# Fitting a minibinder to a TrmB family regulator

The starting design is a 79-residue minibinder that lays a helix and the edge of a sheet against its target, a TrmB family transcriptional regulator from Halococcus hamelinensis (possibly just one domain of it).

Target sequence: MLEFIDETEDELVYMTVDELLTDTHLDHLERAAERGVDIHLAGISEAVQERIRERIPGLTVFETLWDWEKVSAGSVLLTDEQTALVSVLLPESGTSNGTEETAIWGSGEHNSLVVVLRAIFT

Starting design: DPPKYTVDIFIKKDGTIIFIVYVKYKDGTILNIIFIYDKNGNLLLEKAESGLTKKDIERSKSMTKILASLLVNYMKRNQ

This is the structural model for those sequences.
Amino acid sequence: MLEFIDETEDELVYMTVDELLTDTHLDHLERAAERGVDIHLAGISEAVQERIRERIPGLTVFETLWDWEKVSAGSVLLTDEQTALVSVLLPESGTSNGTEETAIWGSGEHNSLVVVLRAIFT
Amino acid sequence: DPPKYTVDIFIKKDGTIIFIVYVKYKDGTILNIIFIYDKNGNLLLEKAESGLTKKDIERSKSMTKILASLLVNYMKRNQ
């Protein structure tokens, strides 16, 4: 996830939930904004949106047409219209010592995941 | 290191959504899982190659369920 944010040159479309949007993620998003990347964020609560606007004033928040919070504790990222990532935070088993994030990804303007996410966010 | 996941997505005219998830391991082995969803986002078929772990299957299913939900809503909006 963070590597894809760092590699973004032009546009970053990010749909996530409050608990996945850590201070580390905000640090990387802030640096992307400083590089001139257009950042579009969705799926987070209004309270978190206000705090992010204070930290990254040029960031655009957009509303989804569906209730993302009820879909899953997951993230969707589309960068430079070329790279797509879907990640999930799986429920922790009782024996693990941390959260586990799993991602599916694709790259290229003809890649199925990229094409689908570009269509959804247009 | 976890395996790498990629996907091919096919949408039929009747709204059926087909995911082919490719699970690539460090030794170069690639196994696949097929998920088929109907136009309302209900899972119709799950077919995993022998050798996939239960965890790899559940991870893949969770990710395709998200994508299916997004696609179903997109298709309803653009009828």

The binder's first strand pairs with target Trp105 through binder Tyr5. Its helix runs from target Glu100, across the sheet at Val88 and Ile104, to target Trp68 and Ile120. All structures and binding outcomes here are computed, and none has been measured.

Each candidate is compared with the parent, the best design so far, and replaces it only if predicted to be better. Substituted residues always belong to the binder, and the residues they touch to the target.

## The helix against the target's sheet

Q: Lys55 forms a salt bridge with target Glu100, and Leu67 rests on Val86 and Leu113. Is K55T with L67F a predicted upgrade?

A: No, a large downgrade, with no reliable pose. Threonine cannot keep the salt bridge, and phenylalanine may crowd the leucine's site.

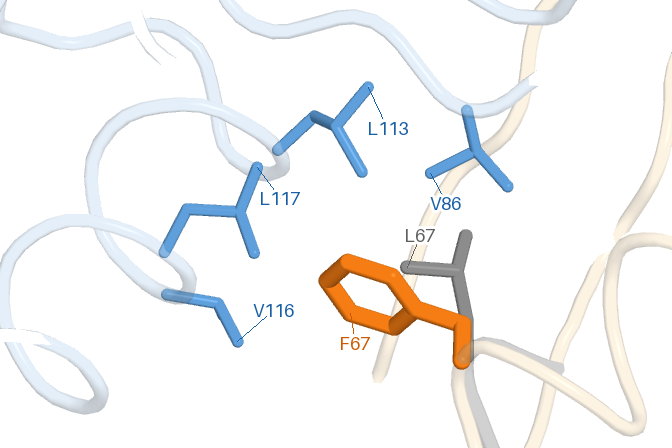
L67F near target Val86 and Leu113, with the old side chain gray, the new one orange and target residues blue. Here and below, any dashes link polar atoms that lie close in one sampled model; only those that persist from model to model count as bonds in the text.

Q: Met63 lies on target Val88 and Thr102 through Ile104, Ile66 on a patch including Trp68 and Val88, and Tyr74 on Ala119 and Ile120. Do M63F, I66N and Y74R reduce the predicted hold?

A: Yes, the modelled hold is reduced, and the binder's placement becomes uncertain. Polar groups now replace two side chains that covered mostly nonpolar surface, a plausible cost.

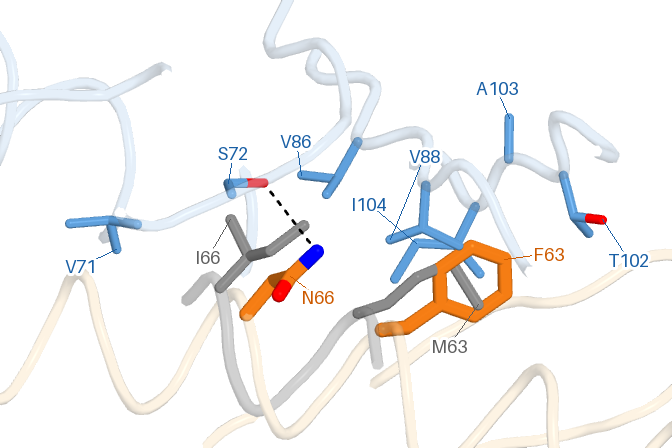
M63F and I66N near target Val86, Val88 and Ile104.

Q: Arg59 touches target Leu90, pairs with Glu100 and hydrogen-bonds to Thr102, while Ser62 touches Val88. Where does R59K with S62N stand relative to the parent?

A: Behind it in predicted binding, without a dependable pose. Lysine keeps the charge, so charge alone may not suffice here, though Asn62 could equally be responsible.

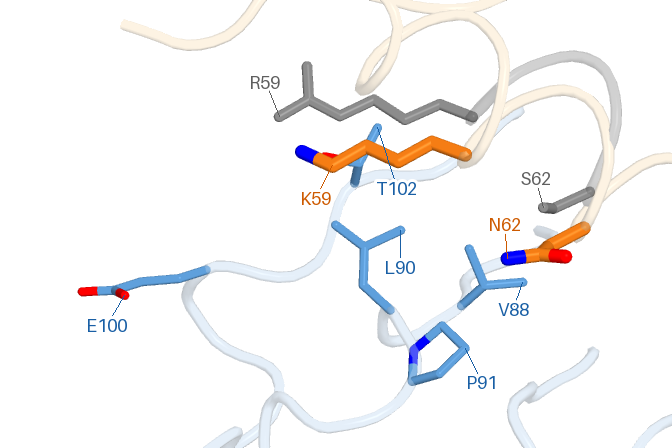
R59K and S62N near target Val88, Leu90, Glu100 and Thr102.

## The strand edge and the helix core

Q: Val7 touches target Ile104 and Leu113, Lys12 has no steady partner, and Met63 sits on the target's sheet. In which direction do V7P, K12L and M63L push predicted binding?

A: Upward, and this candidate becomes the parent. Pro7 keeps valine's contacts and adds a backbone hydrogen bond to Ser112. Leu63 extends methionine's footprint to Val86 and Ser87, while Leu12 stays off the target. Binder Tyr5 loses its packing on Thr102, and Arg59 its hydrogen bond there. A better fit at 7 or 63 may outweigh those losses.

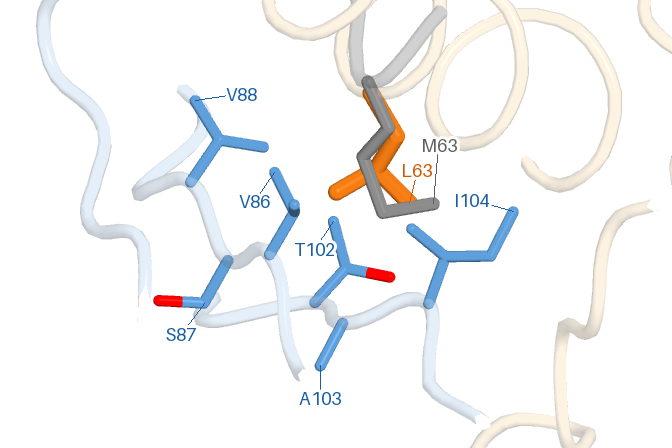
M63L near target Val86, Ser87, Val88 and Ile104.

Q: Asp8 grazes target Ser112, Ile66 touches Trp68, Val86 and Val88, and Asn73 touches Trp66. Say we make D8S, I66H and N73I: predicted gain, loss or no real change?

A: Loss. Ser8 still grazes Ser112, Ile73 moves to Leu65, and binder Pro7 loses its hydrogen bond. His66 touches Ser72 and Val88 but leaves Trp68 and Val86, suggesting that a polar ring covers this greasy patch poorly.

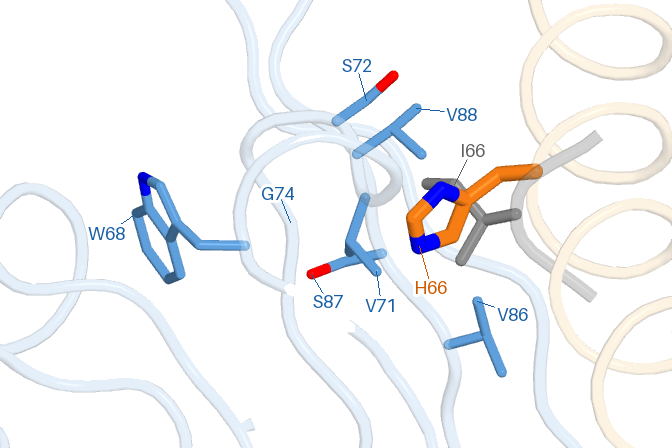
I66H near target Trp68, Ser72, Val86 and Val88.

Q: Ile9 hydrogen-bonds through its backbone to target Ser112 and nestles against that residue, Leu113 and Val116. Tyr74 covers Ala119 and Ile120. Is I9L with Y74K a predicted upgrade?

A: No, a steep downgrade, and no trustworthy pose emerges. Leucine branches differently and favors strands less than isoleucine does, while lysine brings charge to a nonpolar surface. Either could matter.

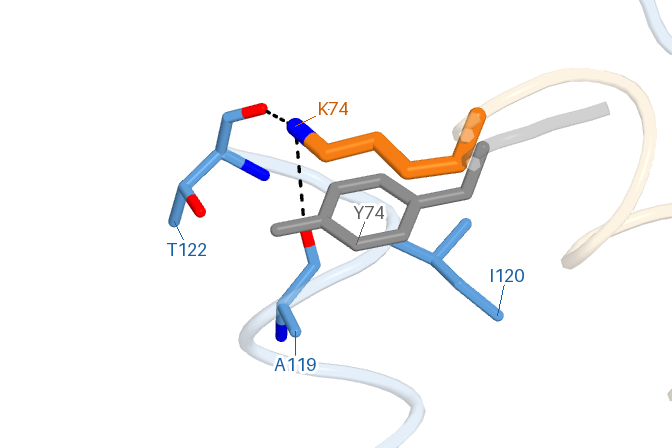
Y74K near target Ala119 and Ile120.

Q: Arg59 meets target Leu90 and Glu100, Leu67 meets Val86 and Leu113, and Leu71 meets Val116 and Ile120. Do R59L, L67T and L71Y weaken the modelled hold?

A: Yes, the predicted hold is greatly reduced, and the pose is unresolved. Losing the salt bridge, shrinking one leucine and enlarging another are all possible causes.

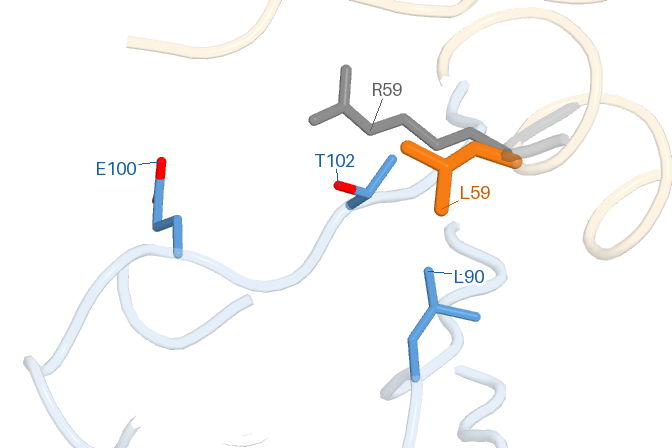
R59L near target Leu90, Glu100 and Thr102.

Q: Ile9 sits against target Ser112, Leu113 and Val116, and Leu63 against Val86 through Val88 and Thr102 through Ile104. Where does I9L with L63Y stand?

A: Far behind the parent in predicted binding, with no convincing pose. Tyrosine may be too bulky for this enclosed site, but I9L also appeared in an earlier large loss, so the blame stays open.

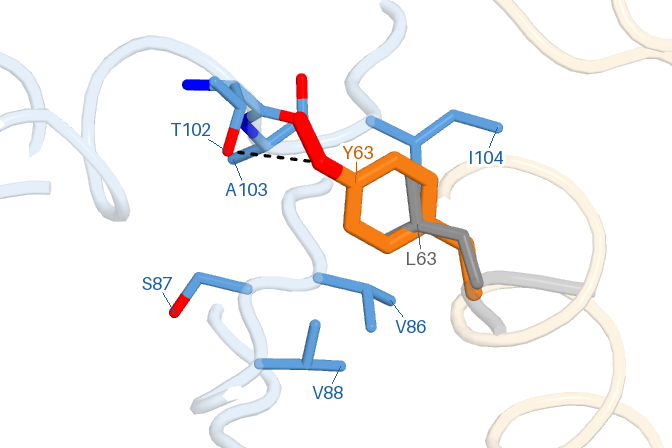
L63Y near target Val86, Val88 and Ile104.

## Around target Glu100 and Trp68

Q: Lys4 leans on target Trp105, and Arg59 touches Leu90 and Thr102 while pairing with Glu100. Which way do K4S and R59H push predicted binding?

A: Upward, giving a new parent. Ser4 only brushes Trp105. His59 keeps arginine's packing and hydrogen-bonds to both Glu100 and Thr102, and binder Ser62 gains contact with Leu90. A compact polar ring seems to suit this spot, although K4S may contribute.

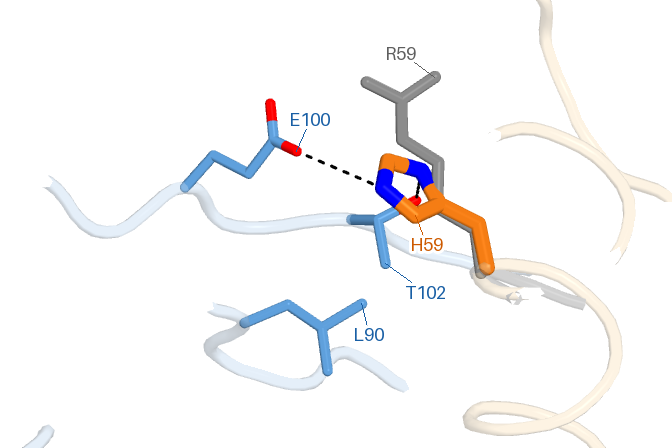
R59H near target Leu90, Glu100 and Thr102.

Q: Leu70 touches target Trp68, Leu71 touches Val116 and Ile120, and Asn73 touches Trp66. Suppose we introduce L70F, L71M and N73R: predicted gain, loss or no real change?

A: A large loss. Phe70 adds Met15 and Val76, and Arg73 stays on Trp66, but Met71 lets go of Ile120. That gap may matter, though the contacts hardly explain so large a drop.

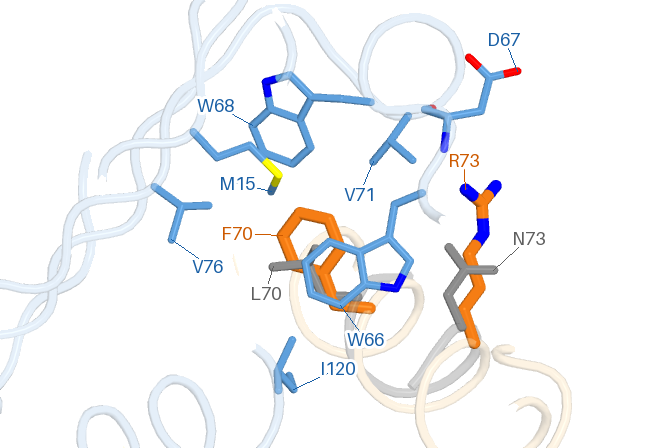
L70F and N73R near target Met15, Trp66, Trp68 and Val76.

Q: Glu58 has no steady partner, and Ser62 touches target Leu90. Is E58R with S62A a predicted upgrade?

A: Yes, an upgrade, and both are carried forward. Arg58 lies along Leu90, hydrogen-bonds to the Pro91 backbone and forms a salt bridge with Glu100. Ala62 keeps the Leu90 contact. A positive charge beside the target's glutamate probably helps, as may alanine's preference for helices.

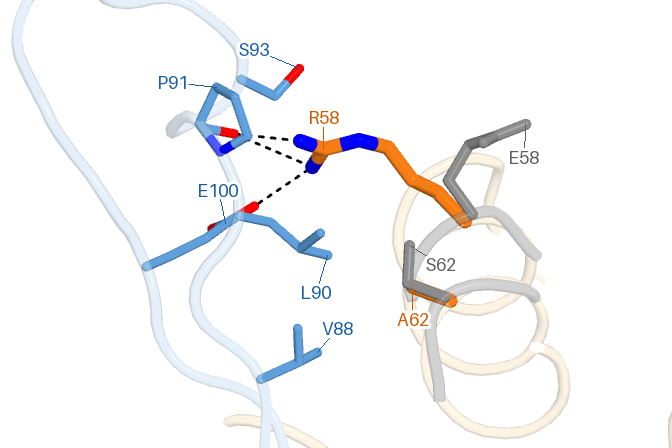
E58R and S62A near target Leu90, Pro91 and Glu100.

Q: Arg58 engages target Leu90, Pro91 and Glu100, and Ile66 touches Trp68, Ser72 and Val88. Do R58E and I66M reduce the predicted hold?

A: No, the modelled hold is about the same, so the parent stays. Glu58 has no steady contact, while Met66 adds Val71 and Gly74. Wider coverage at 66 may offset the lost arginine, or both effects may be small.

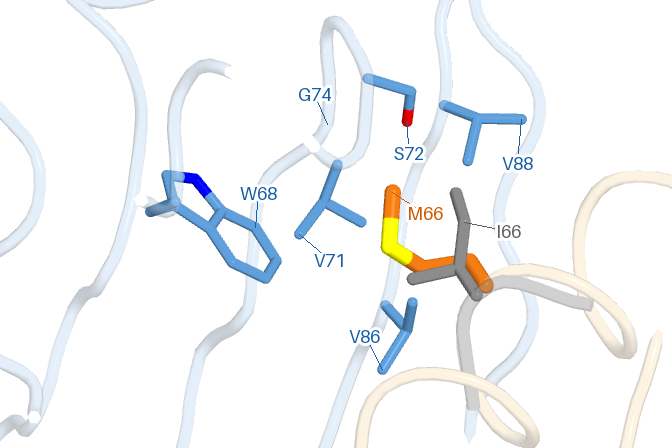
I66M near target Trp68, Val71, Gly74 and Val88.

Q: Lys61 makes no lasting target contact, and Ile66 again touches Trp68, Ser72 and Val88. Where does K61Y with I66Y stand?

A: Ahead in predicted binding, so it becomes the parent. Tyr61 stays off the target. Tyr66 trades Trp68 and Ser72 for Val71, Gly74 and Val86, keeping Val88. Binder Lys55 loses its salt bridge and Leu63 its Val86 contact. The broad ring plausibly fits the space beside the target's glycine, though K61Y is not tested separately.

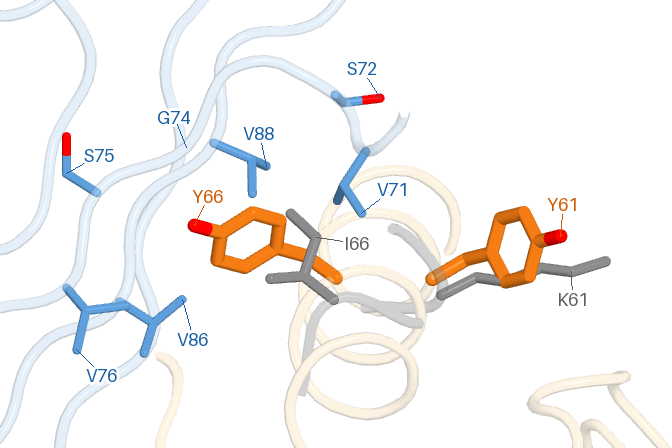
I66Y and K61Y with target Val71, Gly74, Val86 and Val88.

## The nonpolar surface under strand and helix

Q: Pro7 touches target Ile104 and Leu113, Ala62 skims Val88 and Leu90, and Leu63 sits amid Ser87, Val88 and Thr102 through Ile104. In which direction do P7L, A62Q and L63K push predicted binding?

A: Sharply downward. Leu7 keeps proline's contacts, Gln62 rests on Leu90, and Lys63 hydrogen-bonds to Thr102 but leaves Ser87. Binder Arg58 loses its salt bridge and His59 its hydrogen bonds. Burying lysine's charge is probably costly and may unsettle that polar network.

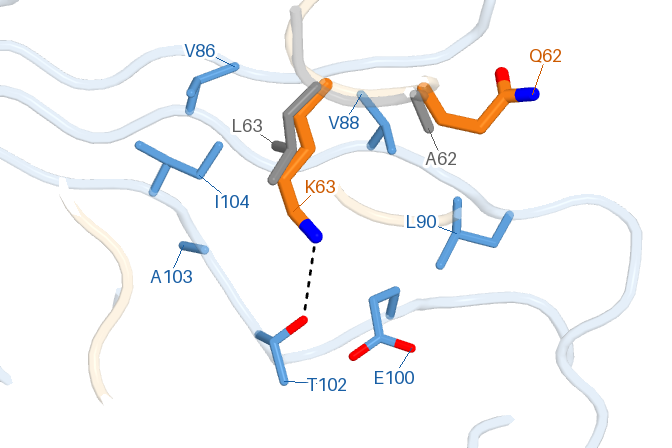
L63K and A62Q near target Val88, Leu90, Glu100 and Thr102.

Q: His59 touches target Leu90 and hydrogen-bonds to Glu100 and Thr102, next to Leu63 on the target's sheet. Say we make H59V and L63Y: predicted gain, loss or no real change?

A: A heavy loss, with no credible pose. Valine cannot make histidine's hydrogen bonds. Every aromatic tried at 63 accompanies a decline, which suggests limited room there.

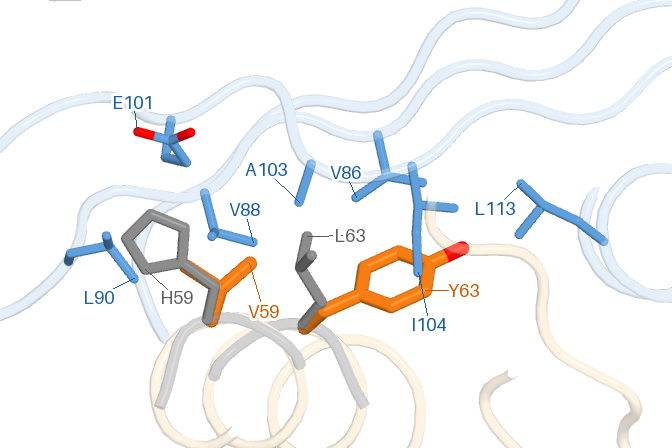
L63Y and H59V near target Val88, Leu90 and Ile104.

Q: Ile9 lies against target Ser112, Leu113 and Val116, and Asn73 barely reaches Leu65. Is I9N with N73V a predicted upgrade?

A: No, a downgrade. Val73 touches Trp66. Asn9 adds hydrogen bonds to Ser112 and the Leu113 backbone, yet gives up packing on Leu113 and Val116. The new bonds may not repay the lost nonpolar contact.

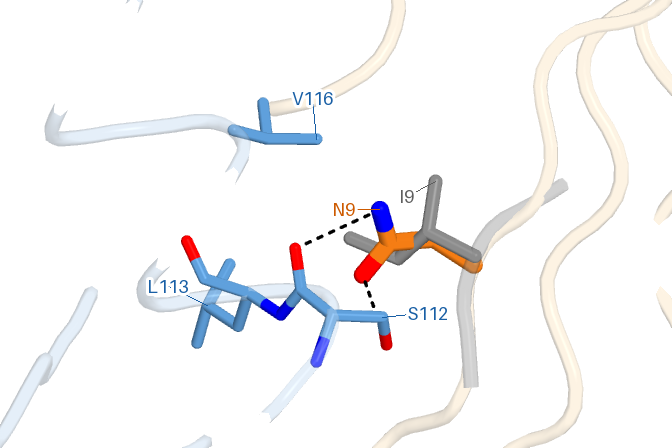
I9N near target Ser112, Leu113 and Val116.

Q: Pro7 touches target Ile104 and Leu113, Ile9 touches Ser112, Leu113 and Val116, and Leu71 touches Val116 and Ile120. Do P7F, I9T and L71M loosen the modelled hold?

A: Yes, the predicted hold is much reduced. Phe7 keeps proline's partners, but Thr9 only grazes Ser112 and Val116, and Met71 again misses Ile120. Binder Tyr5 loses its pairing with Trp105, Val21 leaves Ile104, and Leu63 leaves Ser87. The binder's sheet appears to be displaced, perhaps by the bulky phenylalanine.

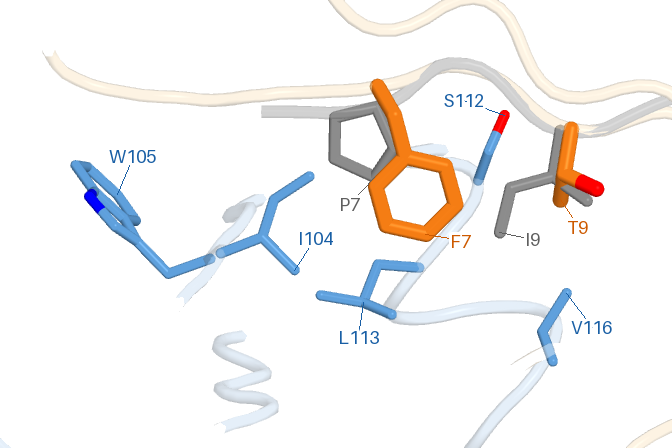
P7F and I9T near target Ile104, Trp105, Leu113 and Val116.

Q: Pro7 rests on target Ile104 and Leu113, and Tyr66 on Val71, Gly74, Val86 and Val88. Where does P7V with Y66I, restoring the starting residues, stand?

A: Behind the parent in predicted binding. Val7 keeps the packing and makes a backbone hydrogen bond to Ser112, while Ile66 returns to Trp68, Ser72 and Val88. Binder Lys55 regains its salt bridge and Leu63 regains Val86, but His59 leaves Leu90 and Leu67 leaves Val86. Proline, tyrosine or both evidently contribute.

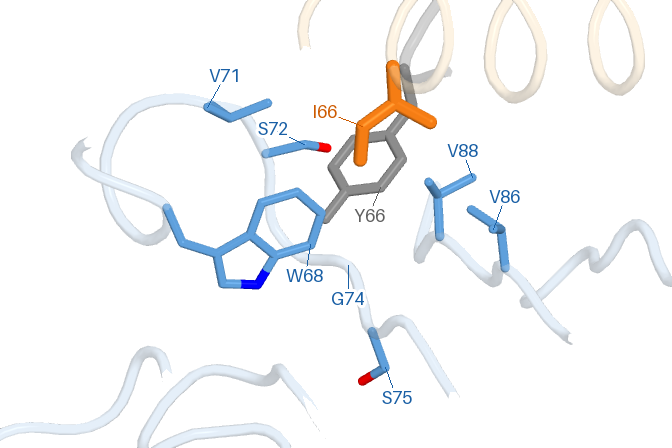
Y66I near target Trp68, Val71, Gly74 and Val86.

## What this target wants

The best design carries K4S, V7P, K12L, E58R, R59H, K61Y, S62A, M63L and I66Y. It is predicted to bind far better than the start, with a confidently modelled interface.

Final design: DPPSYTPDIFILKDGTIIFIVYVKYKDGTILNIIFIYDKNGNLLLEKAESGLTKKDIRHSYALTKYLASLLVNYMKRNQ

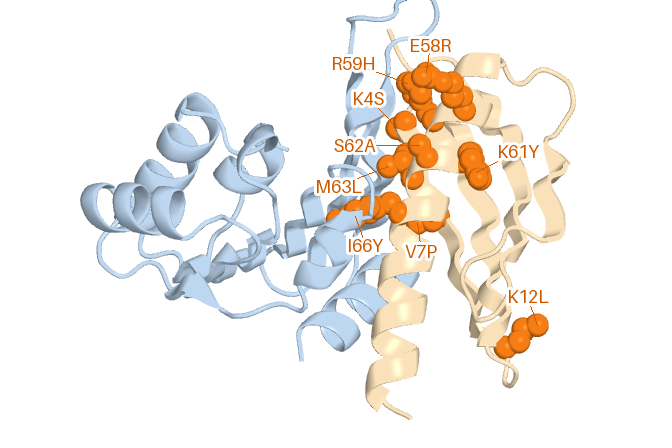
The final complex, with the target pale blue, the binder pale orange and side chains that differ from the start as orange spheres.

Every candidate combines substitutions, so preferences at single positions are inferences. The predictions favor a binder strand paired with target Trp105 through Tyr5, with compact Pro7 on Ile104 and Leu113, and Ile9 against Ser112, Leu113 and Val116.

Along the binder's helix, they favor leucine at 63 on the target's sheet and tyrosine at 66 beside target Gly74. Binder Leu67, Leu70, Leu71 and Tyr74 continue this nonpolar face toward target Trp68 and Ile120. Polar side chains fit near target Glu100, with histidine hydrogen-bonding from 59 and, less certainly, arginine from 58, next to a small residue at 62.

The predictions disfavor aromatic or charged residues at 63, large ones at 7, purely nonpolar ones at 59, asparagine or histidine at 66, and positive charge at 74. They also argue against replacing Ile9 or Leu71, even with similarly greasy side chains.